The starting design is a 64-residue helical minibinder, set against alkyl hydroperoxide reductase from Endozoicomonas through its opening loop and first two helices.

Target: MRRFISYPVMGLVLAAMLSACSQSEFTDSSGKGVNLNDDQGRWLALNIWADWCDPCREEIPELNAVYQSDAIRVLGYDFDNSQGAELDNKIAKLAIGFPVVTSSPIDNLKTQTPQVLPATFIINPQGQLVETLYGPQTQNTIEQVIRKQQKKVTVGG

Starting binder: DYYYLYYFEYLFYLEKLGSKDLKELERALEGFRSMKRRFRAKGIPTEELKEKIAEAERRIRELQ

The predicted pose of the binder on its target:
Amino acid sequence: MRRFISYPVMGLVLAAMLSACSQSEFTDSSGKGVNLNDDQGRWLALNIWADWCDPCREEIPELNAVYQSDAIRVLGYDFDNSQGAELDNKIAKLAIGFPVVTSSPIDNLKTQTPQVLPATFIINPQGQLVETLYGPQTQNTIEQVIRKQQKKVTVGG
Amino acid sequence: DYYYLYYFEYLFYLEKLGSKDLKELERALEGFRSMKRRFRAKGIPTEELKEKIAEAERRIRELQ
Repeated sequence: MRRFISYPVMGLVLAAMLSACSQSEFTDSSGKGVNLNDDQGRWLALNIWADWCDPCREEIPELNAVYQSDAIRVLGYDFDNSQGAELDNKIAKLAIGFPVVTSSPIDNLKTQTPQVLPATFIINPQGQLVETLYGPQTQNTIEQVIRKQQKKVTVGG
Repeated sequence: DYYYLYYFEYLFYLEKLGSKDLKELERALEGFRSMKRRFRAKGIPTEELKEKIAEAERRIRELQ
């Protein structure tokens, strides 16, 4: 009677799984991991909003347009730190089309909770806060601020 | 300094309070009422919001 056993494939699968295990700074409302830095060199606009804040609501279509351009990353955070179904309902109600992180970015950005809403943090590809915009923004104002910041890096560099 | 938190919201409704459009005035009225509810819940003085609510109500009556 012949018996034979082979195990070469099992070792490759284990090594691949260990390589995929990295911790992200944040989790978005869909359960996906998110970091402030970007390996593709994109800048990030991180918008602090609240569902009771009508000027926050009014700027959401502009932020959705920035997100859909795929040239600038966009993240949101609920000022009131809602979670789960409550957060999902606010996202749907406000028609937010970009990822929303479920924990405060304040400590990671080494900044203070905004005293004014809406607030938009402008974050470089290294994950560093470089400018805070207060009040409602447009696609054009966000793009212009980032272009200005990019020129500072090139000239100073 | 938490009343700075609501500064742009206040300006948003204040602009609409100056409108001759009934829909804009109604949005201002509801906006100031919403702010007043939130201010009361946080113990923030509401006197200015009460004045804006009364002004919005008067302006709406004038258009009707």

The binder's L5 lies among target W52, F79, Q115 and L117, making backbone hydrogen bonds with the last two. On the binder's first helix, F8 meets target P55, V116 and Y134 through P136, while E9, F12 and Y13 cover target W52, D54, P55 and E58. Binder Y6 and R38 also touch target W52, and binder R27 pairs with target D54 and E58. Every structure and binding effect here is computed, not measured.

## Y13R

Would Y13R be a step backward for this binder? Yes, predicted binding worsens. The tyrosine rests against target D54 and hydrogen-bonds to it. Arginine might seem a natural partner for that acid, but the variant has no reliable placement, suggesting that charge cannot replace the ring's fit.

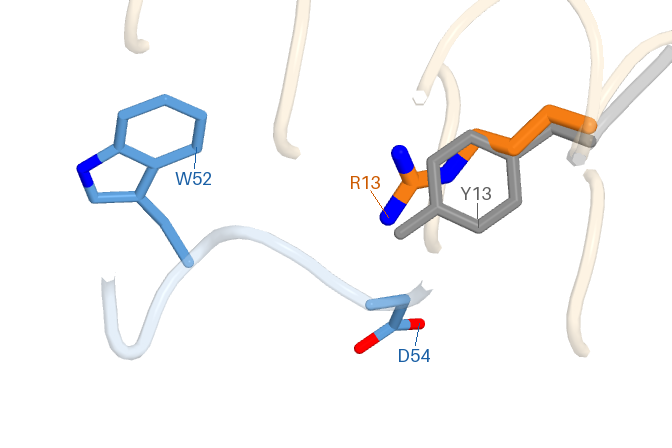
Y13R laid onto the earlier pose near target W52 and D54, with the old side chain gray, the new one orange and target residues blue. Only one of the repeated predictions is pictured each time, with dashes for its possible hydrogen bonds; the text goes by what most predictions agree on, which may be fewer bonds.

## L5F and F8H

Does pairing L5F with F8H help or hurt? It hurts predicted binding. Both original side chains sit against largely nonpolar surfaces, and the variant enlarges one while making the other more polar. Its pose is uncertain, and neither substitution can be blamed alone.

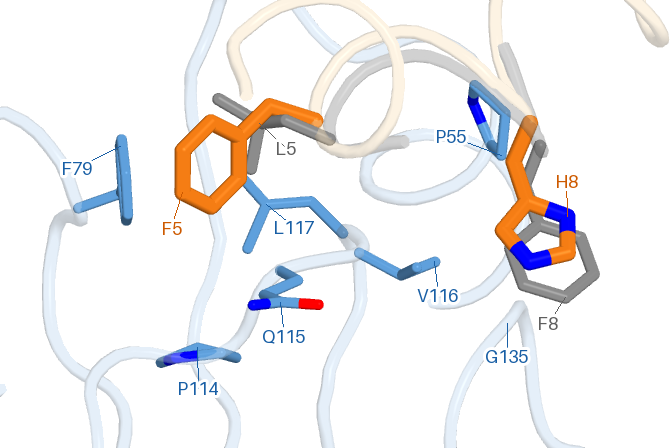
L5F and F8H near target P55, F79, V116 and L117.

## L5Y

How does binding fare with L5Y? It is predicted to be impaired, with no dependable pose. A rigid phenol may not fit where leucine nestles among target W52, F79 and L117.

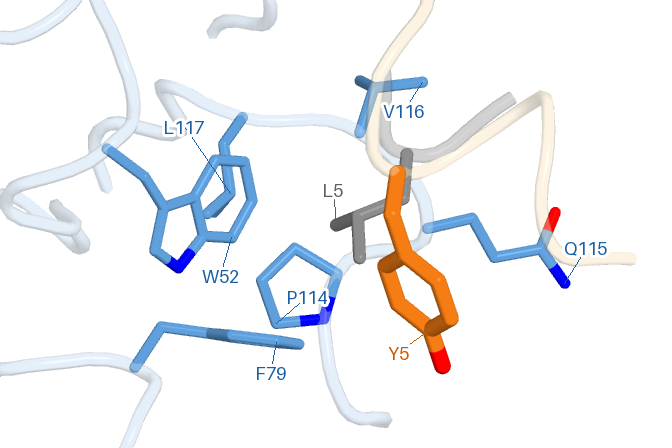
L5Y near target W52, F79, Q115 and L117.

## E9W

Does E9W reduce affinity for the target? Yes, computed affinity falls sharply. The glutamate lies against target W52 and P55, whereas the variant finds no convincing position. Tryptophan is probably too bulky here.

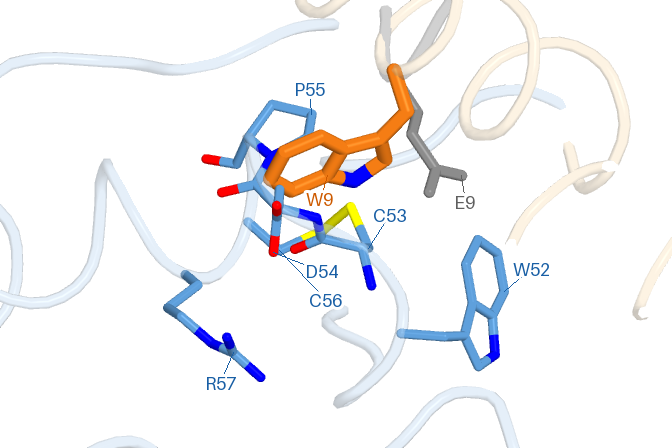
E9W laid onto the earlier pose, beside target W52 through R57.

## E9V and F12N

Is E9V with F12N an upgrade? No, the prediction is a sideways move. Valine keeps position 9 against target W52 and P55 and adds C53. Asparagine gives up the ring's packing with target D54 and E58, but retains P55 and hydrogen-bonds to E58.

Elsewhere, binder Y4 settles against target Q115, binder K16 takes over the salt bridge to target E58, and binder R27 approaches the like-charged target R57. Gains and losses may cancel, and the starting sequence remains the working design.

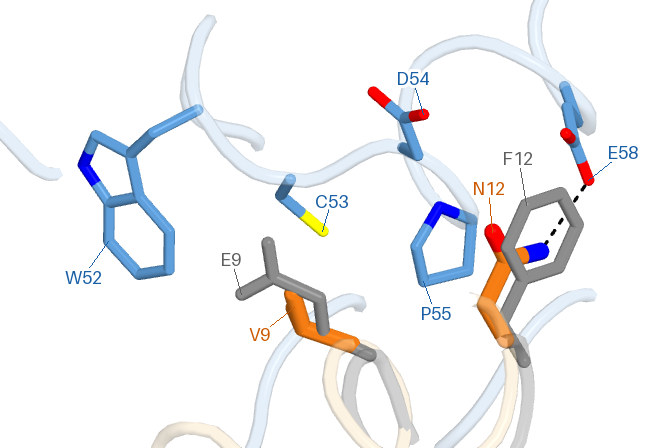
E9V and F12N near target W52, C53, D54, P55 and E58.

## Y4T

If the binder carried Y4T, would it bind more strongly? Yes, it is predicted to. The loop tyrosine only grazes target Q115 and V116, while threonine sits against Q115, perhaps because a short side chain fits more easily beside that target loop. Y4T enters the working design.

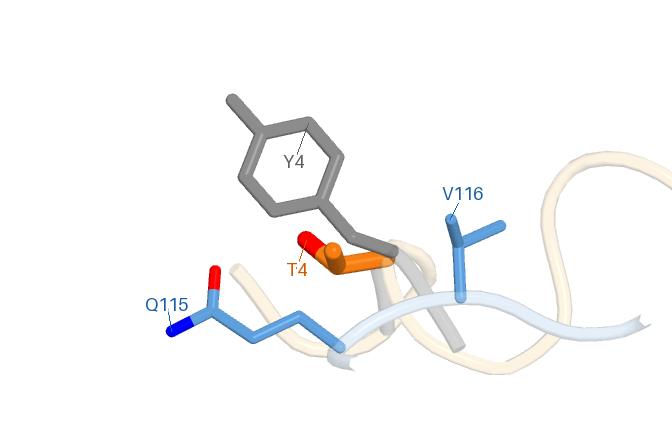
Y4T beside target Q115 and V116.

## Y13H

Would Y13H set the binder back? Yes, modelled binding worsens. Histidine preserves both the packing and the hydrogen bond with target D54, but binder R27 loses its salt bridge to that acid. The cost may therefore come through a neighbor.

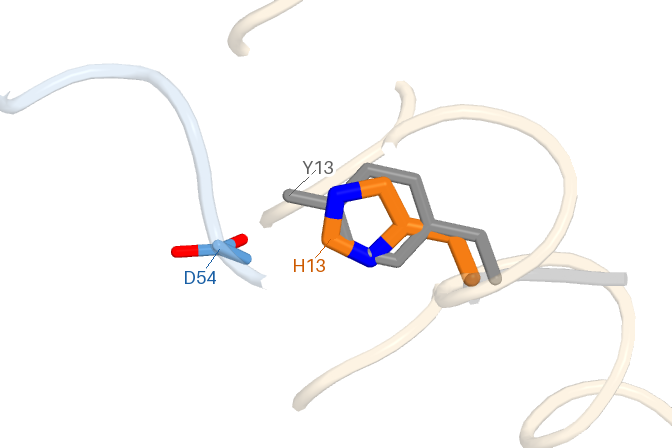
Y13H beside target D54.

## G18A and R27W

Do G18A and R27W together help or hurt? They help predicted binding, and both join the working design. Position 18, in the first helix, makes no lasting target contact either way, though alanine generally favors helices. On the second helix, tryptophan trades arginine's salt bridges for packing against target D54 and E58 and a hydrogen bond to D54. Even acidic residues offer carbon surface for a ring to cover, although this pair alone cannot assign the credit.

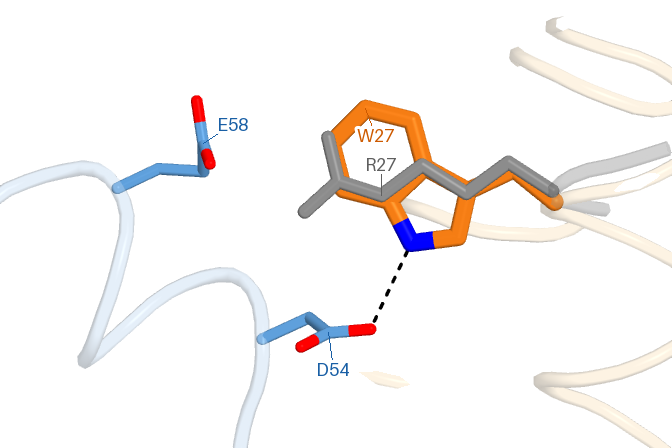
R27W beside target D54 and E58.

## F8L and Y13I

What becomes of binding with F8L and Y13I? It is severely impaired in the prediction, with no trustworthy pose. The variant removes the ring facing target V116 and Y134 through P136, along with the hydroxyl available to target D54. Either loss could matter.

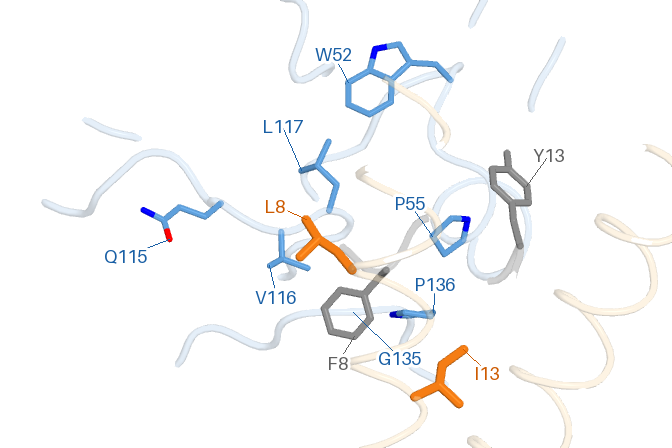
F8L and Y13I near target W52, P55, V116 and P136.

## W27R

Does reverting with W27R reduce affinity? Yes, predicted affinity drops. Arginine forms a salt bridge with target D54, but loses the ring's packing and sits near the positive target R57. Because binder A18 stays in place, this comparison shows that tryptophan makes its own contribution.

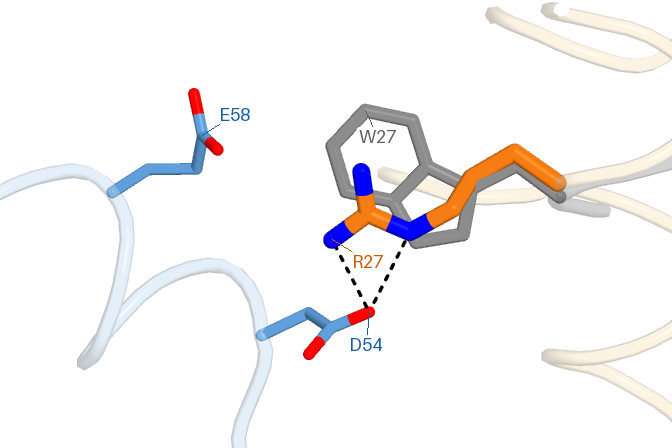
W27R beside target D54 and E58.

## F8L

Is F8L alone an upgrade over the working design? No, it is a large predicted downgrade. Leucine keeps target V116 but no longer reaches Y134, G135 or P136, and binder L5 loses its backbone hydrogen bond to target L117. The ring apparently both spans this surface and steadies the binder's loop.

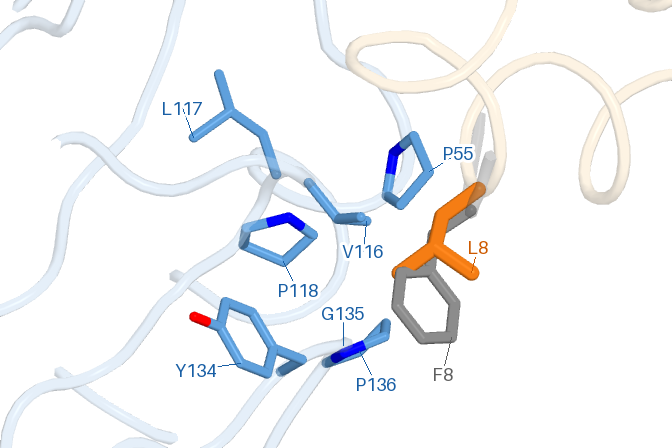
F8L near target V116, L117, Y134, G135 and P136.

## L5F and Y7F

With L5F and Y7F, would binding get stronger? No, it is expected to weaken greatly. Binder F5 still touches target W52, F79, V116 and L117 and packs against Q115, yet its backbone hydrogen bonds disappear, and binder T4 leaves target Q115. Position 7, on the first helix, loses a glancing contact with target V116. The larger residue at 5 may pry the backbones apart, though Y7F could contribute.

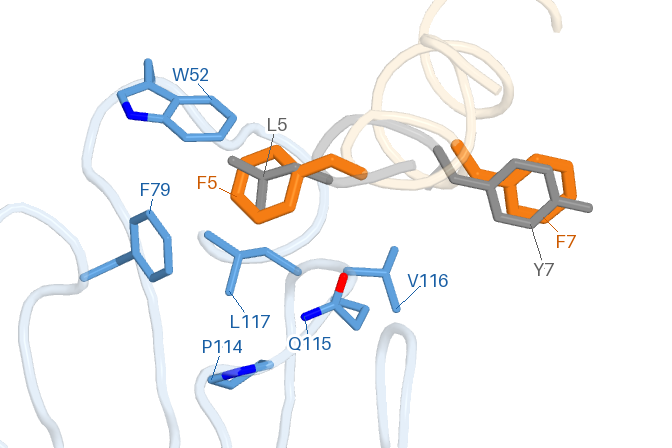
L5F and Y7F near target W52, F79 and P114 through L117.

## L5I

Would the subtler L5I be a step backward? Yes, computed binding worsens. Isoleucine loses target W52 and the backbone hydrogen bond to L117, although the one to Q115 survives and binder T4 gains a hydrogen bond to that residue's backbone. Branching closer to the main chain seems to spoil the fit even at equal size.

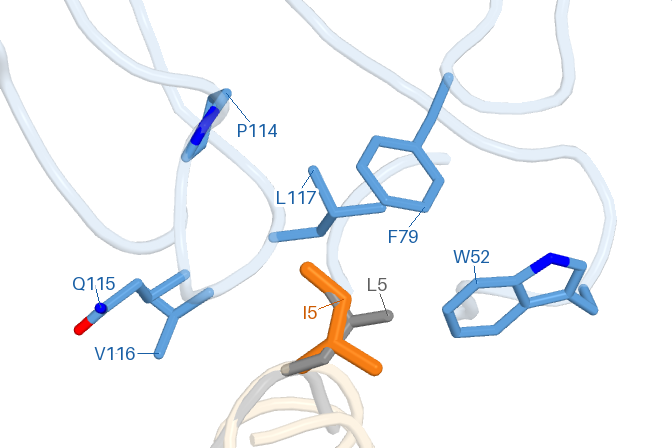
L5I near target W52, F79, Q115 and L117.

## L5Y in a new setting

Does L5Y help or hurt now that the working design has changed? It hurts predicted binding badly. Leucine's packing and backbone pairing again give way to an uncertain pose, consistent with a site too tight for tyrosine.

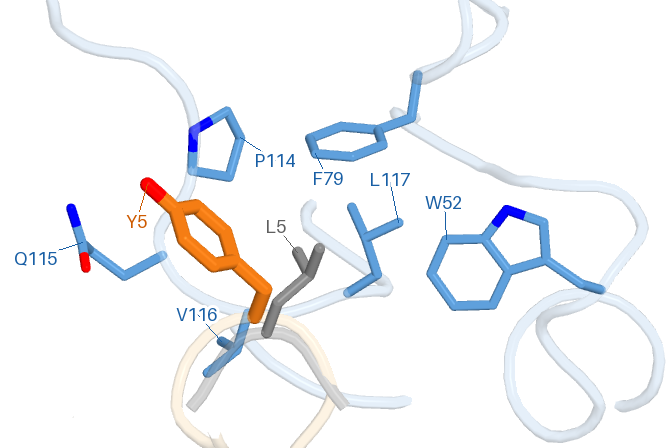
L5Y beside target W52, F79 and P114 through L117.

## I44F

How does binding respond to I44F? It improves greatly in the prediction, and the working design takes the substitution. Neither residue at this binder loop position holds a target contact, though binder F8 regains its touch on target P55. The contacts do not explain so large a gain; better packing within the binder is one possibility.

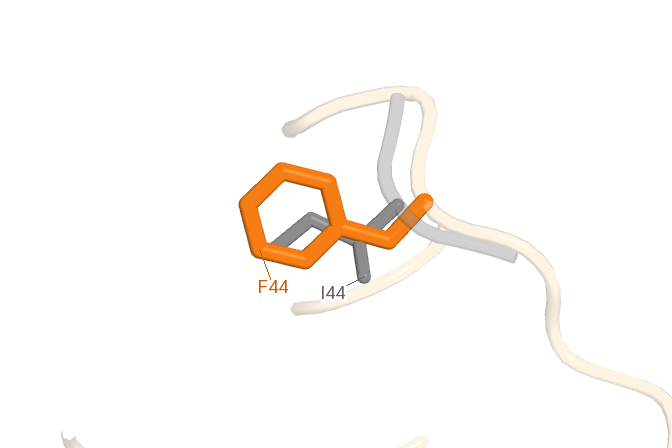
I44F, with no target residue close enough to draw.

## W27Y

Does W27Y reduce affinity? Yes, modelled affinity falls steeply. Tyrosine keeps the packing and hydrogen bond with target D54 but misses E58, and binder E9 slips off target W52. The broader indole seems necessary to cover both acids.

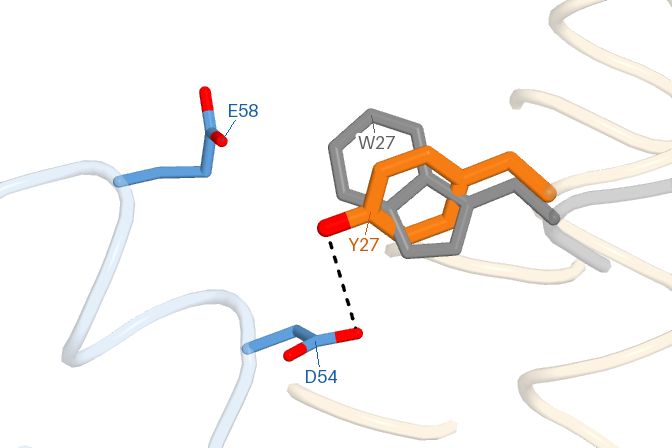
W27Y beside target D54 and E58.

## F12L and E57K

Is F12L with E57K an upgrade? No, predicted binding stays about level, and neither is kept. Leucine holds target D54 and P55 but loses E58, while binder E9 parts from target W52. Binder position 57, on the third helix, has no stable target contact with either charge. Position 12 appears tolerant, unless E57K masks a cost.

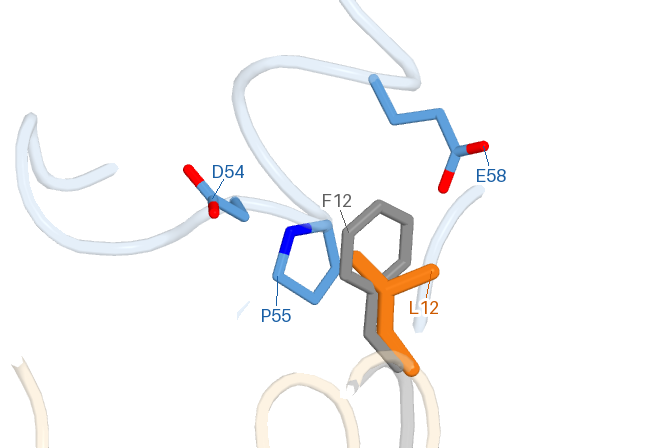
F12L beside target D54, P55 and E58.

## What this target wants

The best design carries Y4T, G18A, R27W and I44F. It is predicted to bind far better than the start, with a confidently modelled interface.

Final binder: DYYTLYYFEYLFYLEKLASKDLKELEWALEGFRSMKRRFRAKGFPTEELKEKIAEAERRIRELQ

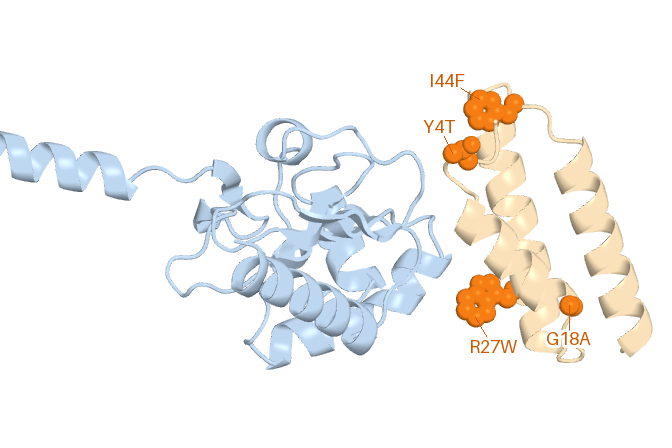
The final complex, with the target pale blue, the binder pale orange and side chains that differ from the start as orange spheres.

The predictions favor leucine at binder position 5, fitting against target W52 and F79 while its backbone pairs with Q115 and L117, and phenylalanine at 8, reaching target Y134 through P136. At the target's acidic D54 and E58, they favor rings that also hydrogen-bond: tyrosine at binder 13 and tryptophan at 27. Compact threonine suits position 4, and phenylalanine at 44 helps from outside the interface.

Binder positions 9 and 12 appear to accept smaller residues, though only paired substitutions support this. The changes to avoid are rings or early branching at 5, leucine at 8, tryptophan at 9, smaller rings at 13 or 27, and arginine at either of those two, however inviting the opposite charge looks.